# Substitutions in an antibody Fv directed at a GreA/GreB C-terminal domain

The surface covered by the binder consisted of exposed β-strands and their adjoining loops, with a cluster of arginines, a histidine, a few acidic residues and small hydrophobic patches. It belonged to a bacterial protein containing the C-terminal domain of the transcription elongation factors GreA/GreB. Every structure and outcome described here reflects a computed view of the interface, and none was measured in a laboratory.

Target sequence: MQTVAAVVPARARAQAKDRVELGCRVVVREARSRRAHTLTLVSPGEADPERDHISTESPLGQALLGRRLGESITIRAPIGELQYHIIEIT

Starting Fv: VH: QVQLQESGPGLVKPSQTLSLTCTVSGYSISDGYDWNWIRQHPGKGLEWIGYISYSGLTRYNPSLKSRVTISRDTSKNQFSLKLSSVTAADTAVYYCARDGGGEDYWGQGTLVTVSS VL: DVVMTQSPLSLPVTLGQPASISCRSSQSLLDSTGYTSLEWFQQRPGQSPRLLIYGVSNRASGVPDRFSGSGSGTDFTLKISRVEAEDVGVYYCYQARGTPYTFGQGTKLEIK

The predicted pose of the binder on its target:
């Protein structure tokens, strides 16, 4: 475990980019359509559907917050439940 | 049985706004998928313009900058394209499409010519 | 933007013979879930484009099994095992890994 110079625990390098937070740009792929969407999580007053800015209080925003790269989320839509895969966080 | 049909003027003068509507039958545009506009230039092939999602979120090709607006009228099951300040470079066949999944649906395409 | 580059741009082929079209992407199309967002479309003369292949190698509904796709990461190939007269048209590769979604330049397949 302890070495003179060569060992740094991987845990010490954990990055916020591995989890979705307010202000993150997130790419999701919808499982049925397989289309990737780029979304930016913003506060409710900054939401703008025409610019892919979604509120952290929206169903999609709430489902994304705190999730990690590679995780799936499910949201309810009129046609049933939609599944999204998180494929990028920046 | 999903069908998409483009409509709008086939001739637009330079500097004006190109406006097209896609009428969708057999599927509600608010139920799922992304609803796309794609164009095909003579000699250049296909270019994605943008989409409006089932939930109303939009995304546009940066190459068209702020000249593009895609909107919808869910009561008519229609979505529309506006492209402002057109030039001859905007002459193309315009398609509406729901792509993705194991099946895709495209309109038949409508030629829009930008000419004096 | 992800640039998609096809070769050849023109492909004359003899009926009954195989055809192969190459596509390269400027960035990997593989995502963290293991899915690769590469598709192939066919456009017959006078028609709208039609999905042939999605996810590199999966045939869309109604597409004959003489069409197949392969590749990984940034290099992809569409193959037609035995070209038929109805296969005349332009073939496009397409990425949906991220917006803007982008097409290759197209490959025009003709019977010689």
């Amino acid at each position: 475990m302890q070495t003179v110079a060569a060992v740094v625990p991987a845990r010490a390098r954990a990055q916020a980019k591995d989890r979705v937070e307010l202000g993150c740009r997130v790419v999701v792929r919808e499982a049925r359509s397989r289309r990737a969407h780029t979304l930016t999580l913003v506060s409710p007053g900054e939401a703008d559907p025409e610019r892919d800015h979604i509120s952290t209080e929206s169903p999609l925003g709430q489902a994304l917050l705190g999730r990690r790269l590679g995780e799936s989320i499910t949201i309810r839509a009129p046609i049933g439940e939609l599944q999204y895969h998180i494929i990028e966080i920046t | 049985q999903v069908q998409l049909q483009e409509s709008g003027p086939g001739l637009v003068k330079p500097s004006q706004t190109l406006s097209l509507t896609c009428t969708v039958s057999g599927y509600s545009i608010s139920d799922g998928y992304d609803w796309n506009w794609i164009r095909q230039h003579p000699g250049k092939g296909l270019e994605w313009i943008g989409y409006i999602s089932y939930s109303g979120l939009t995304r546009y090709n940066p190459s068209l900058k702020s000249r593009v607006t895609i909107s919808r009228d869910t009561s008519k099951n229609q979505f529309s394209l506006k492209l402002s300040s057109v030039t001859a470079a905007d002459t193309a066949v315009y398609y509406c499409a729901r792509d993705g999944g194991g099946e895709d649906y495209w309109g038949q395409g409508t030629l829009v010519t930008v000419s004096s | 933007d992800v640039v998609m580059t096809q070769s050849p741009l023109s492909l004359p082929v003899t009926l009954g013979q195989p055809a192969s079209i190459s596509c390269r992407s400027s960035q990997s199309l593989l995502d963290s879930t293991g899915y690769t967002s590469l598709e192939w479309f066919q456009q017959r003369p006078g028609q709208s484009p039609r999905l042939l292949i999605y996810g590199v190698s999966n045939r869309a509904s109604g597409v004959p099994d003489r069409f197949s796709g392969s590749g990984s990461g940034t290099d992809f190939t569409l193959k037609i095992s035995r070209v038929e007269a109805e296969d005349v048209g332009v073939y496009y590769c397409y990425q949906a890994r991220g917006t803007p979604y982008t097409f290759g330049q197209g490959t025009k397949l003709e019977i010689k």

Residues are numbered sequentially along each chain, without an antibody numbering scheme. Binder residues carry the prefix VH or VL, and unprefixed residues belong to the target. Each mutant was built on and compared with the best design so far, termed the reference, which was initially the starting Fv.

## 1. VH G101T + VL Y101D

Predicted affinity for VH G101T + VL Y101D declined steeply from the reference. In CDR-H3, VH G101 had formed a main-chain hydrogen bond with S33, while VL Y101 in CDR-L3 had lain against R35 and hydrogen-bonded to the A36 backbone. The mutant could not be placed reliably on the target. Threonine may have constrained the loop, and aspartate lacked the ring that had covered R35, but the two effects could not be separated.

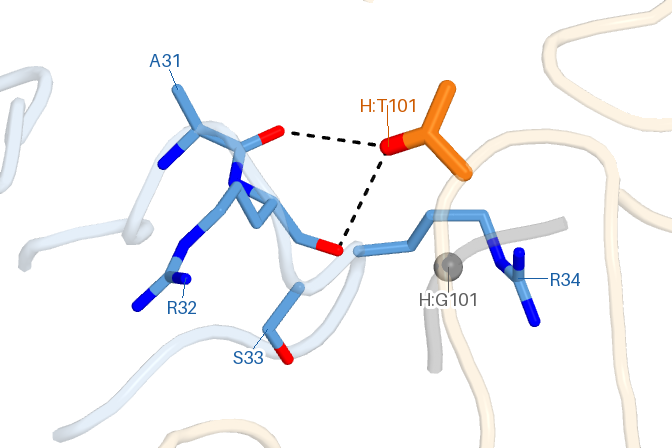
VH G101T is shown near target residues A31 to R34, with the old side chain gray, the new one orange and the target's residues blue. The close-ups each come from a single predicted structure, whose polar contacts are dashed; the discussion ignores those that don't recur across predictions.

## 2. VH G56P + VH G101I

In the VH G56P + VH G101I mutant, predicted recognition of the target was poorer. VH G56 in CDR-H2 had made no persistent contact, and proline only grazed P49. Isoleucine at VH 101 rested on R32 in place of the glycine's backbone bond to S33. Nearby, VL E39 gained a salt bridge to R34, while VL Y35 lost its hydrogen bond to that residue. Replacing either flexible glycine may have disturbed the fit of its loop.

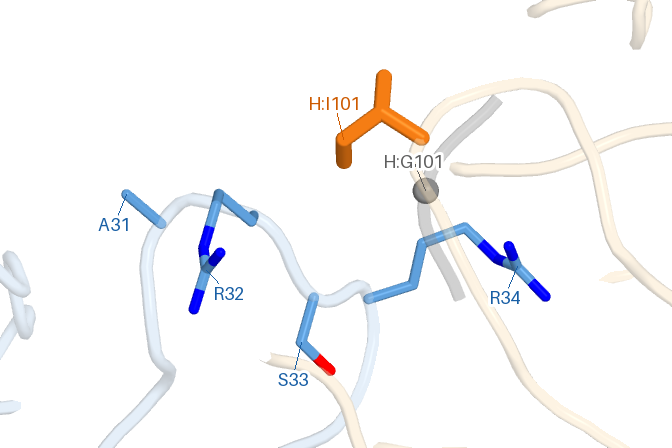
VH G101I is shown with target residues A31, R32, S33 and R34.

## 3. VH L57Y + VH T58E

Modelled binding after VH L57Y + VH T58E was reduced. Tyrosine occupied the same patch of P49 and I54 as the CDR-H2 leucine it replaced. VH T58 had lain at the margin of the interface, whereas glutamate formed a main-chain hydrogen bond with P49 and pressed against E50. Repulsion between the two glutamates was a plausible cost, although the larger ring at VH 57 may also have contributed.

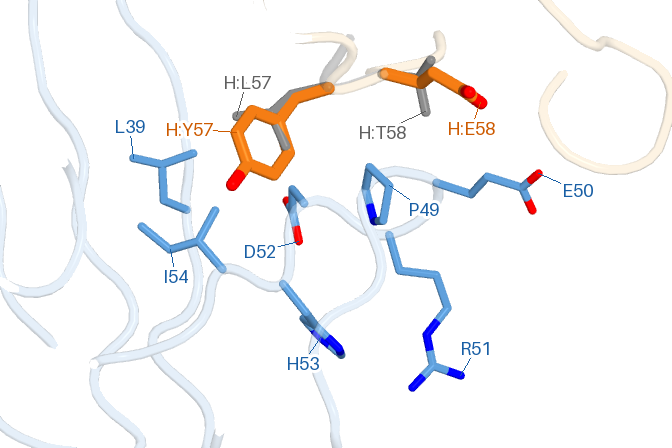
VH L57Y and VH T58E are shown beside target L39 and the stretch from P49 to I54.

## 4. VH L57I + VH G100D

Binding under VH L57I + VH G100D was predicted to be essentially preserved. Isoleucine largely gave up the leucine's packing on P49 and I54. VH G100 in CDR-H3 had skirted S33, R34 and R35, and the aspartate approached R32 only loosely. Elsewhere, VH D31 gained a main-chain bond to I79 and VH Y54 lost its hydrogen bond to Y84. Small gains and losses may have cancelled, and the reference was retained.

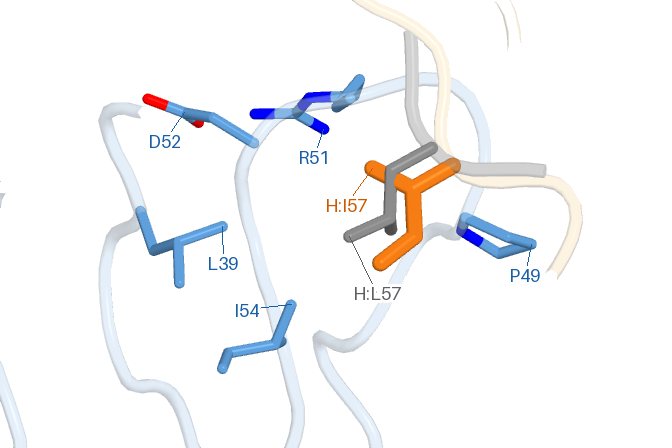
VH L57I is shown with target residues L39, P49, R51, D52 and I54.

## 5. VH R59Q + VL Y101W

Predicted affinity for VH R59Q + VL Y101W improved on the reference. Glutamine at VH 59, in CDR-H2, gave up the arginine's salt bridge with D52 and made only glancing contacts. Tryptophan at VL 101 kept the packing on R35 and the hydrogen bond to the A36 backbone, and also reached H37. VH D31 gained packing on P78 and a main-chain bond to I79, while VH D34 lost its hydrogen bond to H37.

The broader indole ring probably covered this strand more fully, although neither substitution was tested alone. Both were carried forward in the new reference.

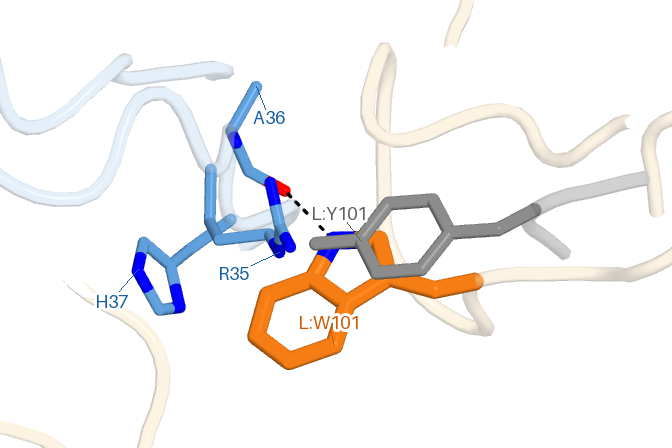
VL Y101W is shown against target residues R35, A36 and H37.

## 6. VH Y54F + VL D31Y

In the VH Y54F + VL D31Y mutant, predicted recognition was far poorer. VH Y54 in CDR-H2 had rested on A77, P78 and L82, and VL D31 in CDR-L1 had formed a salt bridge with R29 while touching I87. No dependable arrangement of the complex emerged. Since phenylalanine kept the ring at VH 54, the lost charge at VL 31 was the likelier cause, though this pair could not establish it.

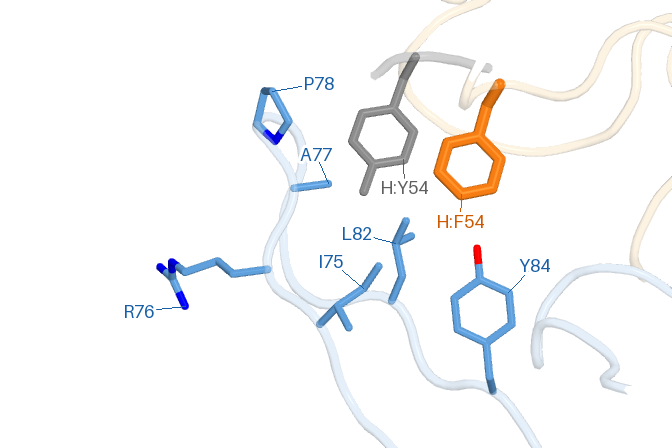
VH Y54F is shown with target residues I75 to P78, L82 and Y84.

## 7. VH Y33H + VL W101F

Modelled binding after VH Y33H + VL W101F was greatly reduced. VH Y33 in CDR-H1 had packed against R32 and I79, whereas histidine scarcely reached R32. Phenylalanine at VL 101 lay on R35 and A36 but no longer covered H37 and, lacking a side-chain donor, lost the bond to the A36 backbone. VL Y94 also lost a hydrogen bond to R35. Either smaller ring could have loosened the interface.

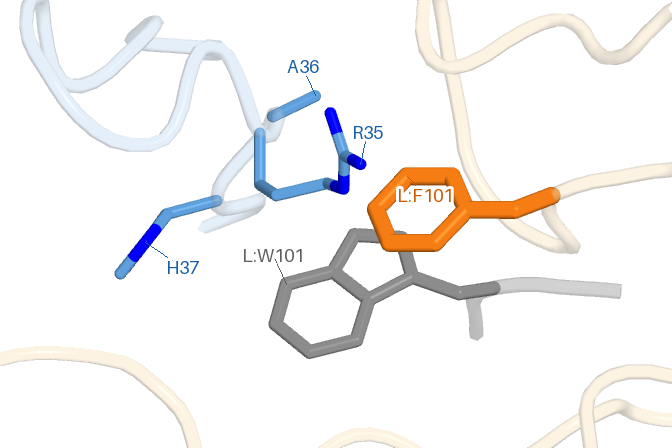
VL W101F is shown with target residues R35, A36 and H37.

## 8. VL D31I

Binding under VL D31I was predicted to be severely impaired. The aspartate had paired with R29 and touched I87, and without it the binder had no well-defined position on the target. Isoleucine might have suited I87 but could not balance the arginine's charge. This single substitution showed that the position mattered in the model, most probably through its salt bridge.

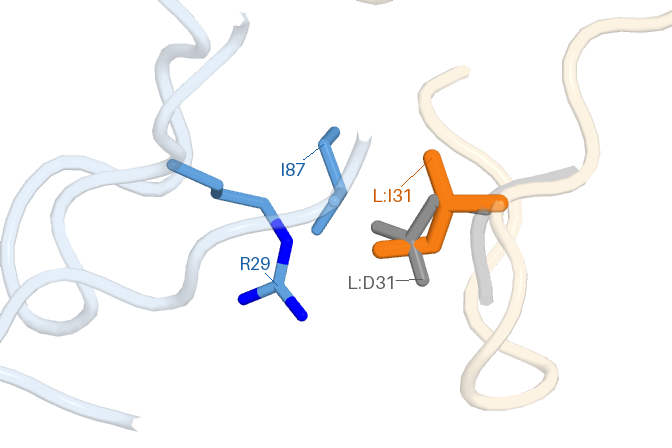
VL D31I is shown near target R29 and I87, with the mutant laid onto the reference's pose.

## 9. VL G98P

Predicted affinity for VL G98P fell far below the reference. The glycine in CDR-L3 had only brushed A36 and T38, and proline made no lasting contact. The losses appeared in neighbouring residues: VL Y94 released R35, and VL A96 lost its main-chain bond with A36. Proline's restricted backbone probably reshaped the loop, and hydrogen bonds gained by VH D34 and VH T58 did not compensate.

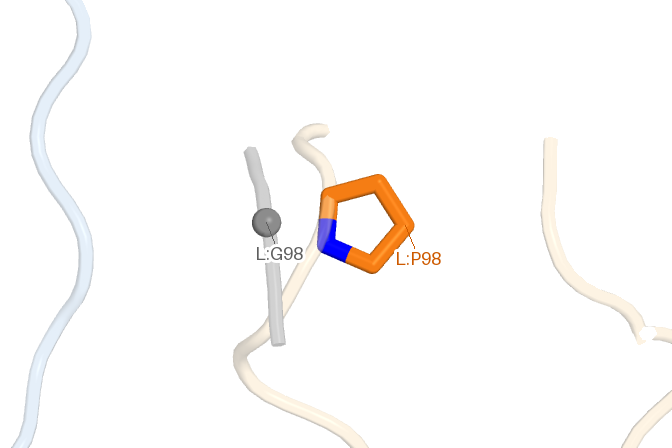
VL G98P is shown with the reference binder laid onto the mutant's pose, and no target residue is close enough to be drawn.

## 10. VH D104H

In the VH D104H mutant, predicted recognition was largely intact. The CDR-H3 aspartate had made only marginal contact with R34, and histidine formed a hydrogen bond to R35. That bond brought no evident benefit, perhaps because it was offset by removing a negative charge near the arginines. The substitution was not retained.

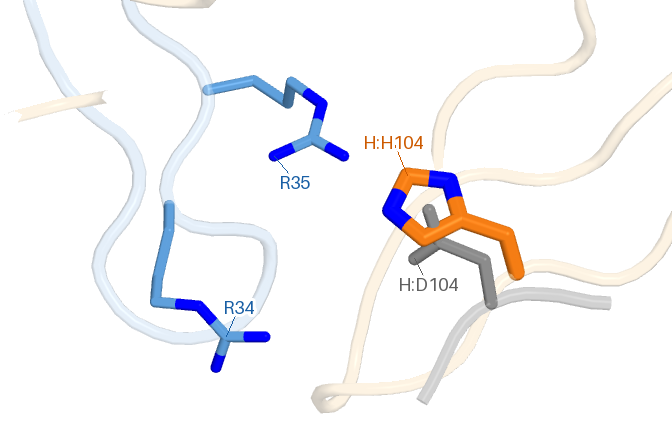
VH D104H is shown with target residues R34 and R35.

## 11. VH G100D

Modelled binding after VH G100D was improved. The glycine had passed loosely by R32, S33 and R34, whereas aspartate formed a salt bridge with R32. The only contact lost elsewhere was that of VH Y27 with I79. The new charge pair was the likely source of the gain.

In mutant 4, the same aspartate had not formed this bridge. That mutant also carried VH L57I and lacked VH R59Q + VL Y101W, so the benefit appeared to depend on context. VH G100D joined the reference.

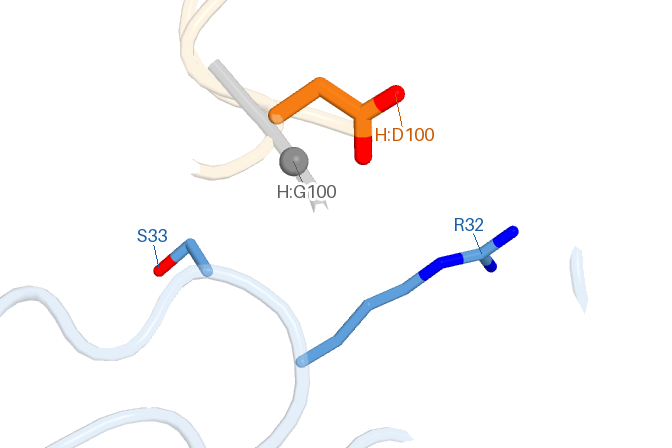
VH G100D is shown with target residues R32 and S33.

## 12. VH Y51D + VL D31R

Binding under VH Y51D + VL D31R was predicted to be heavily impaired. VH Y51 in CDR-H2 had packed against and hydrogen-bonded to H37, and VL D31 had paired with R29. The mutant yielded no trustworthy complex. Arginine at VL 31 would have set like charges together, consistent with the inferred need for an acid there, although the lost ring at VH 51 may have added to the decline.

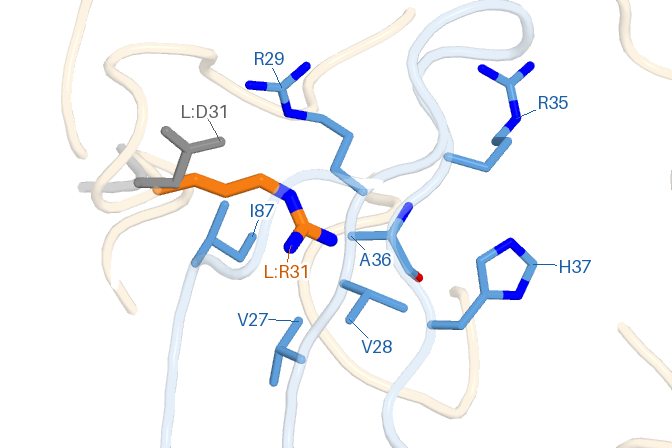
VL D31R is shown near target V27 to R29, R35 to H37 and I87, with the mutant laid onto the reference's pose.

## 13. VH Y51H + VL Y54P

Predicted affinity for VH Y51H + VL Y54P showed no real departure from the reference. Histidine at VH 51 kept little of the tyrosine's contact with H37, and proline at the framework position VL 54 barely reached R34, on which tyrosine had packed. VH D34 regained its hydrogen bond to H37, but several bonds were lost elsewhere. The contacts did not readily explain this tolerance, which suggested that neither tyrosine was indispensable. The reference stood.

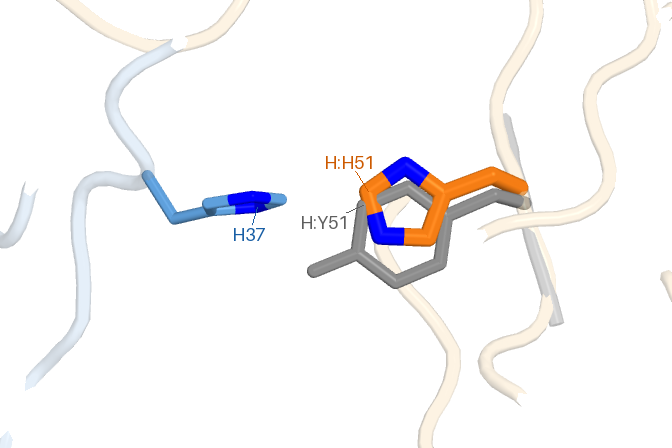
VH Y51H is shown beside target H37.

## 14. VL Y35G + VL W101F

In the VL Y35G + VL W101F mutant, predicted recognition was much poorer. VL Y35 in CDR-L1 had lain against R29 and R34, and VL W101 had spanned R35 to H37 while bonding to the A36 backbone. The binder's placement became uncertain. Removing one ring and shrinking the other presumably left the arginines poorly covered, though the share of each substitution was unknown.

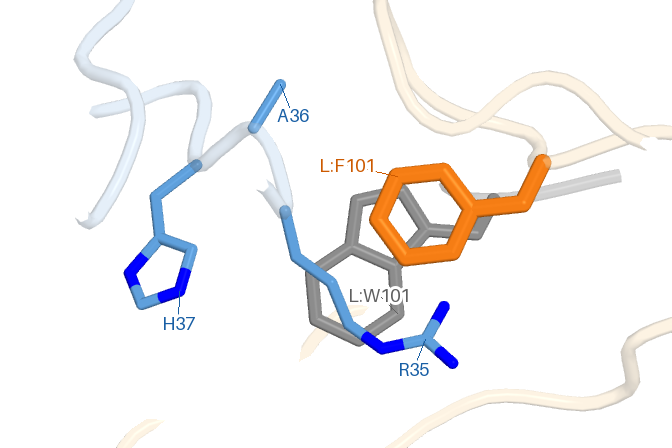
VL W101F is shown alongside target residues R35 to H37.

## 15. VH D99E + VL W101F

Modelled binding after VH D99E + VL W101F was sharply reduced. Glutamate at VH 99, in CDR-H3, kept the salt bridge to R35 but lost the aspartate's close packing. Phenylalanine again gave up H37 and the bond to the A36 backbone, and VL Y94 again lost its bond to R35. Every mutant carrying VL W101F had fared much worse, which implicated that substitution, although it was never examined alone.

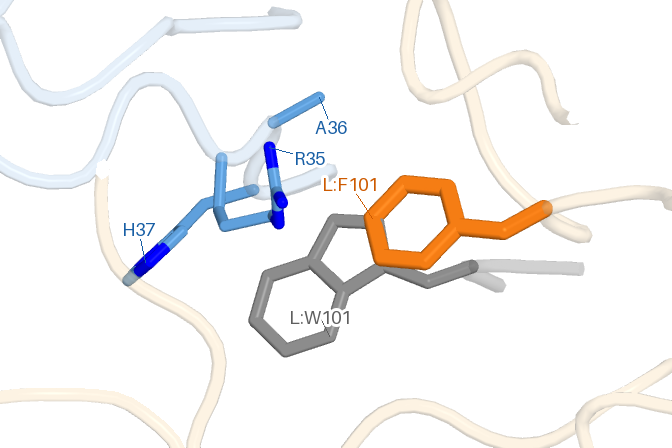
VL W101F is shown next to the target strand bearing R35, A36 and H37.

## 16. VL Y35K

Binding under VL Y35K was predicted to be strongly impaired. Tyrosine had packed on both R29 and R34, whereas lysine touched only R29 and brought a positive charge close to it. VL E39 and VL L51 gained packing on R34 without making up the difference. Together with mutant 14, this suggested a need for a broad, uncharged side chain here, with repulsion probably adding to the cost of lysine.

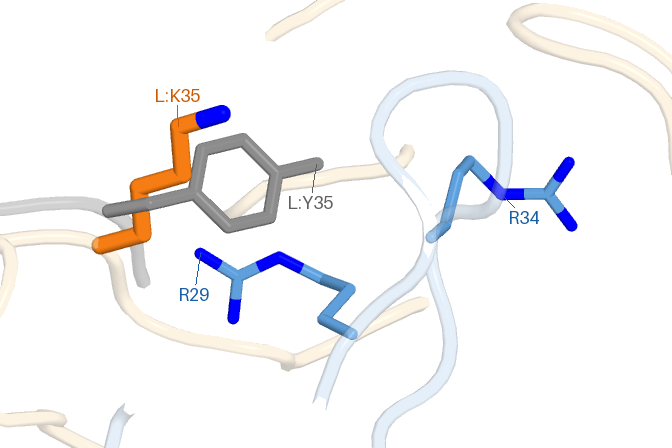
VL Y35K is shown with target residues R29 and R34.

## 17. VH S30Y

Predicted affinity for VH S30Y stayed about level with the reference. Serine and tyrosine at this CDR-H1 position both made only slight contact with P78, so the ring apparently found little to cover. VH Y33 lost a hydrogen bond to R32, and VH D34 came near the like-charged E30, with no clear net effect. The substitution was not kept.

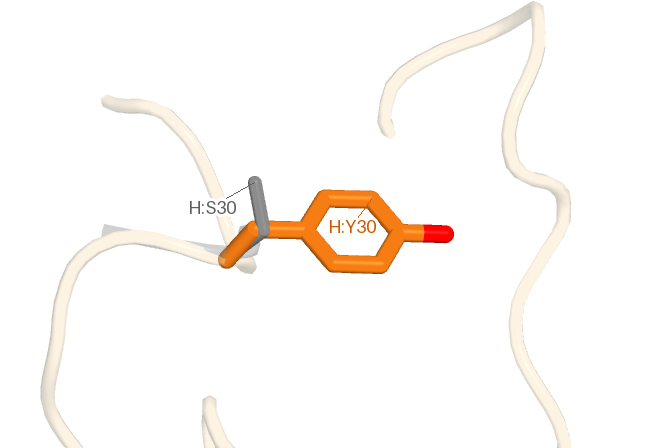
VH S30Y is shown with no target residue close enough to be drawn.

## The final design and the preferences of the target

The best design overall was mutant 11, which carried VH R59Q + VH G100D + VL Y101W. Its interface was modelled with confidence, and its predicted binding was far better than that of the starting Fv.

Final Fv: VH: QVQLQESGPGLVKPSQTLSLTCTVSGYSISDGYDWNWIRQHPGKGLEWIGYISYSGLTQYNPSLKSRVTISRDTSKNQFSLKLSSVTAADTAVYYCARDDGGEDYWGQGTLVTVSS VL: DVVMTQSPLSLPVTLGQPASISCRSSQSLLDSTGYTSLEWFQQRPGQSPRLLIYGVSNRASGVPDRFSGSGSGTDFTLKISRVEAEDVGVYYCYQARGTPWTFGQGTKLEIK

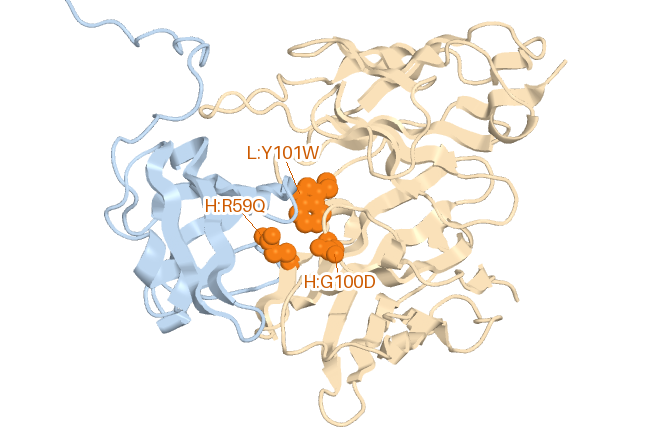
The whole final complex is shown with the target pale blue, the binder pale orange and the side chains that differ from the start as orange spheres.

The predictions favored a binder that met the target's arginines with acids and aromatic rings. VL D31 paired with R29, VH D100 with R32, and VH D99 and VL E39 with R35, with single substitutions supporting the roles of VL 31 and VH 100. Among the rings, VL Y35 covered R29 and R34, and VH Y33 covered R32 and I79. VL 101 appeared to need a large aromatic side chain able to donate a hydrogen bond to the A36 backbone, and tryptophan was present in the best designs. Glycine at VL 98 seemed to let CDR-L3 follow the same strand.

The predictions disfavored removing the acid at VL 31, placing positive charge beside R29 and introducing proline at VL 98. Less certainly, because they came from paired substitutions, they also argued against phenylalanine at VL 101, β-branched residues at VH 101 and an acid facing E50. The salt bridge to D52 appeared dispensable, and VH 30, VH 51, VH 104 and VL 54 each tolerated a replacement without predicted gain.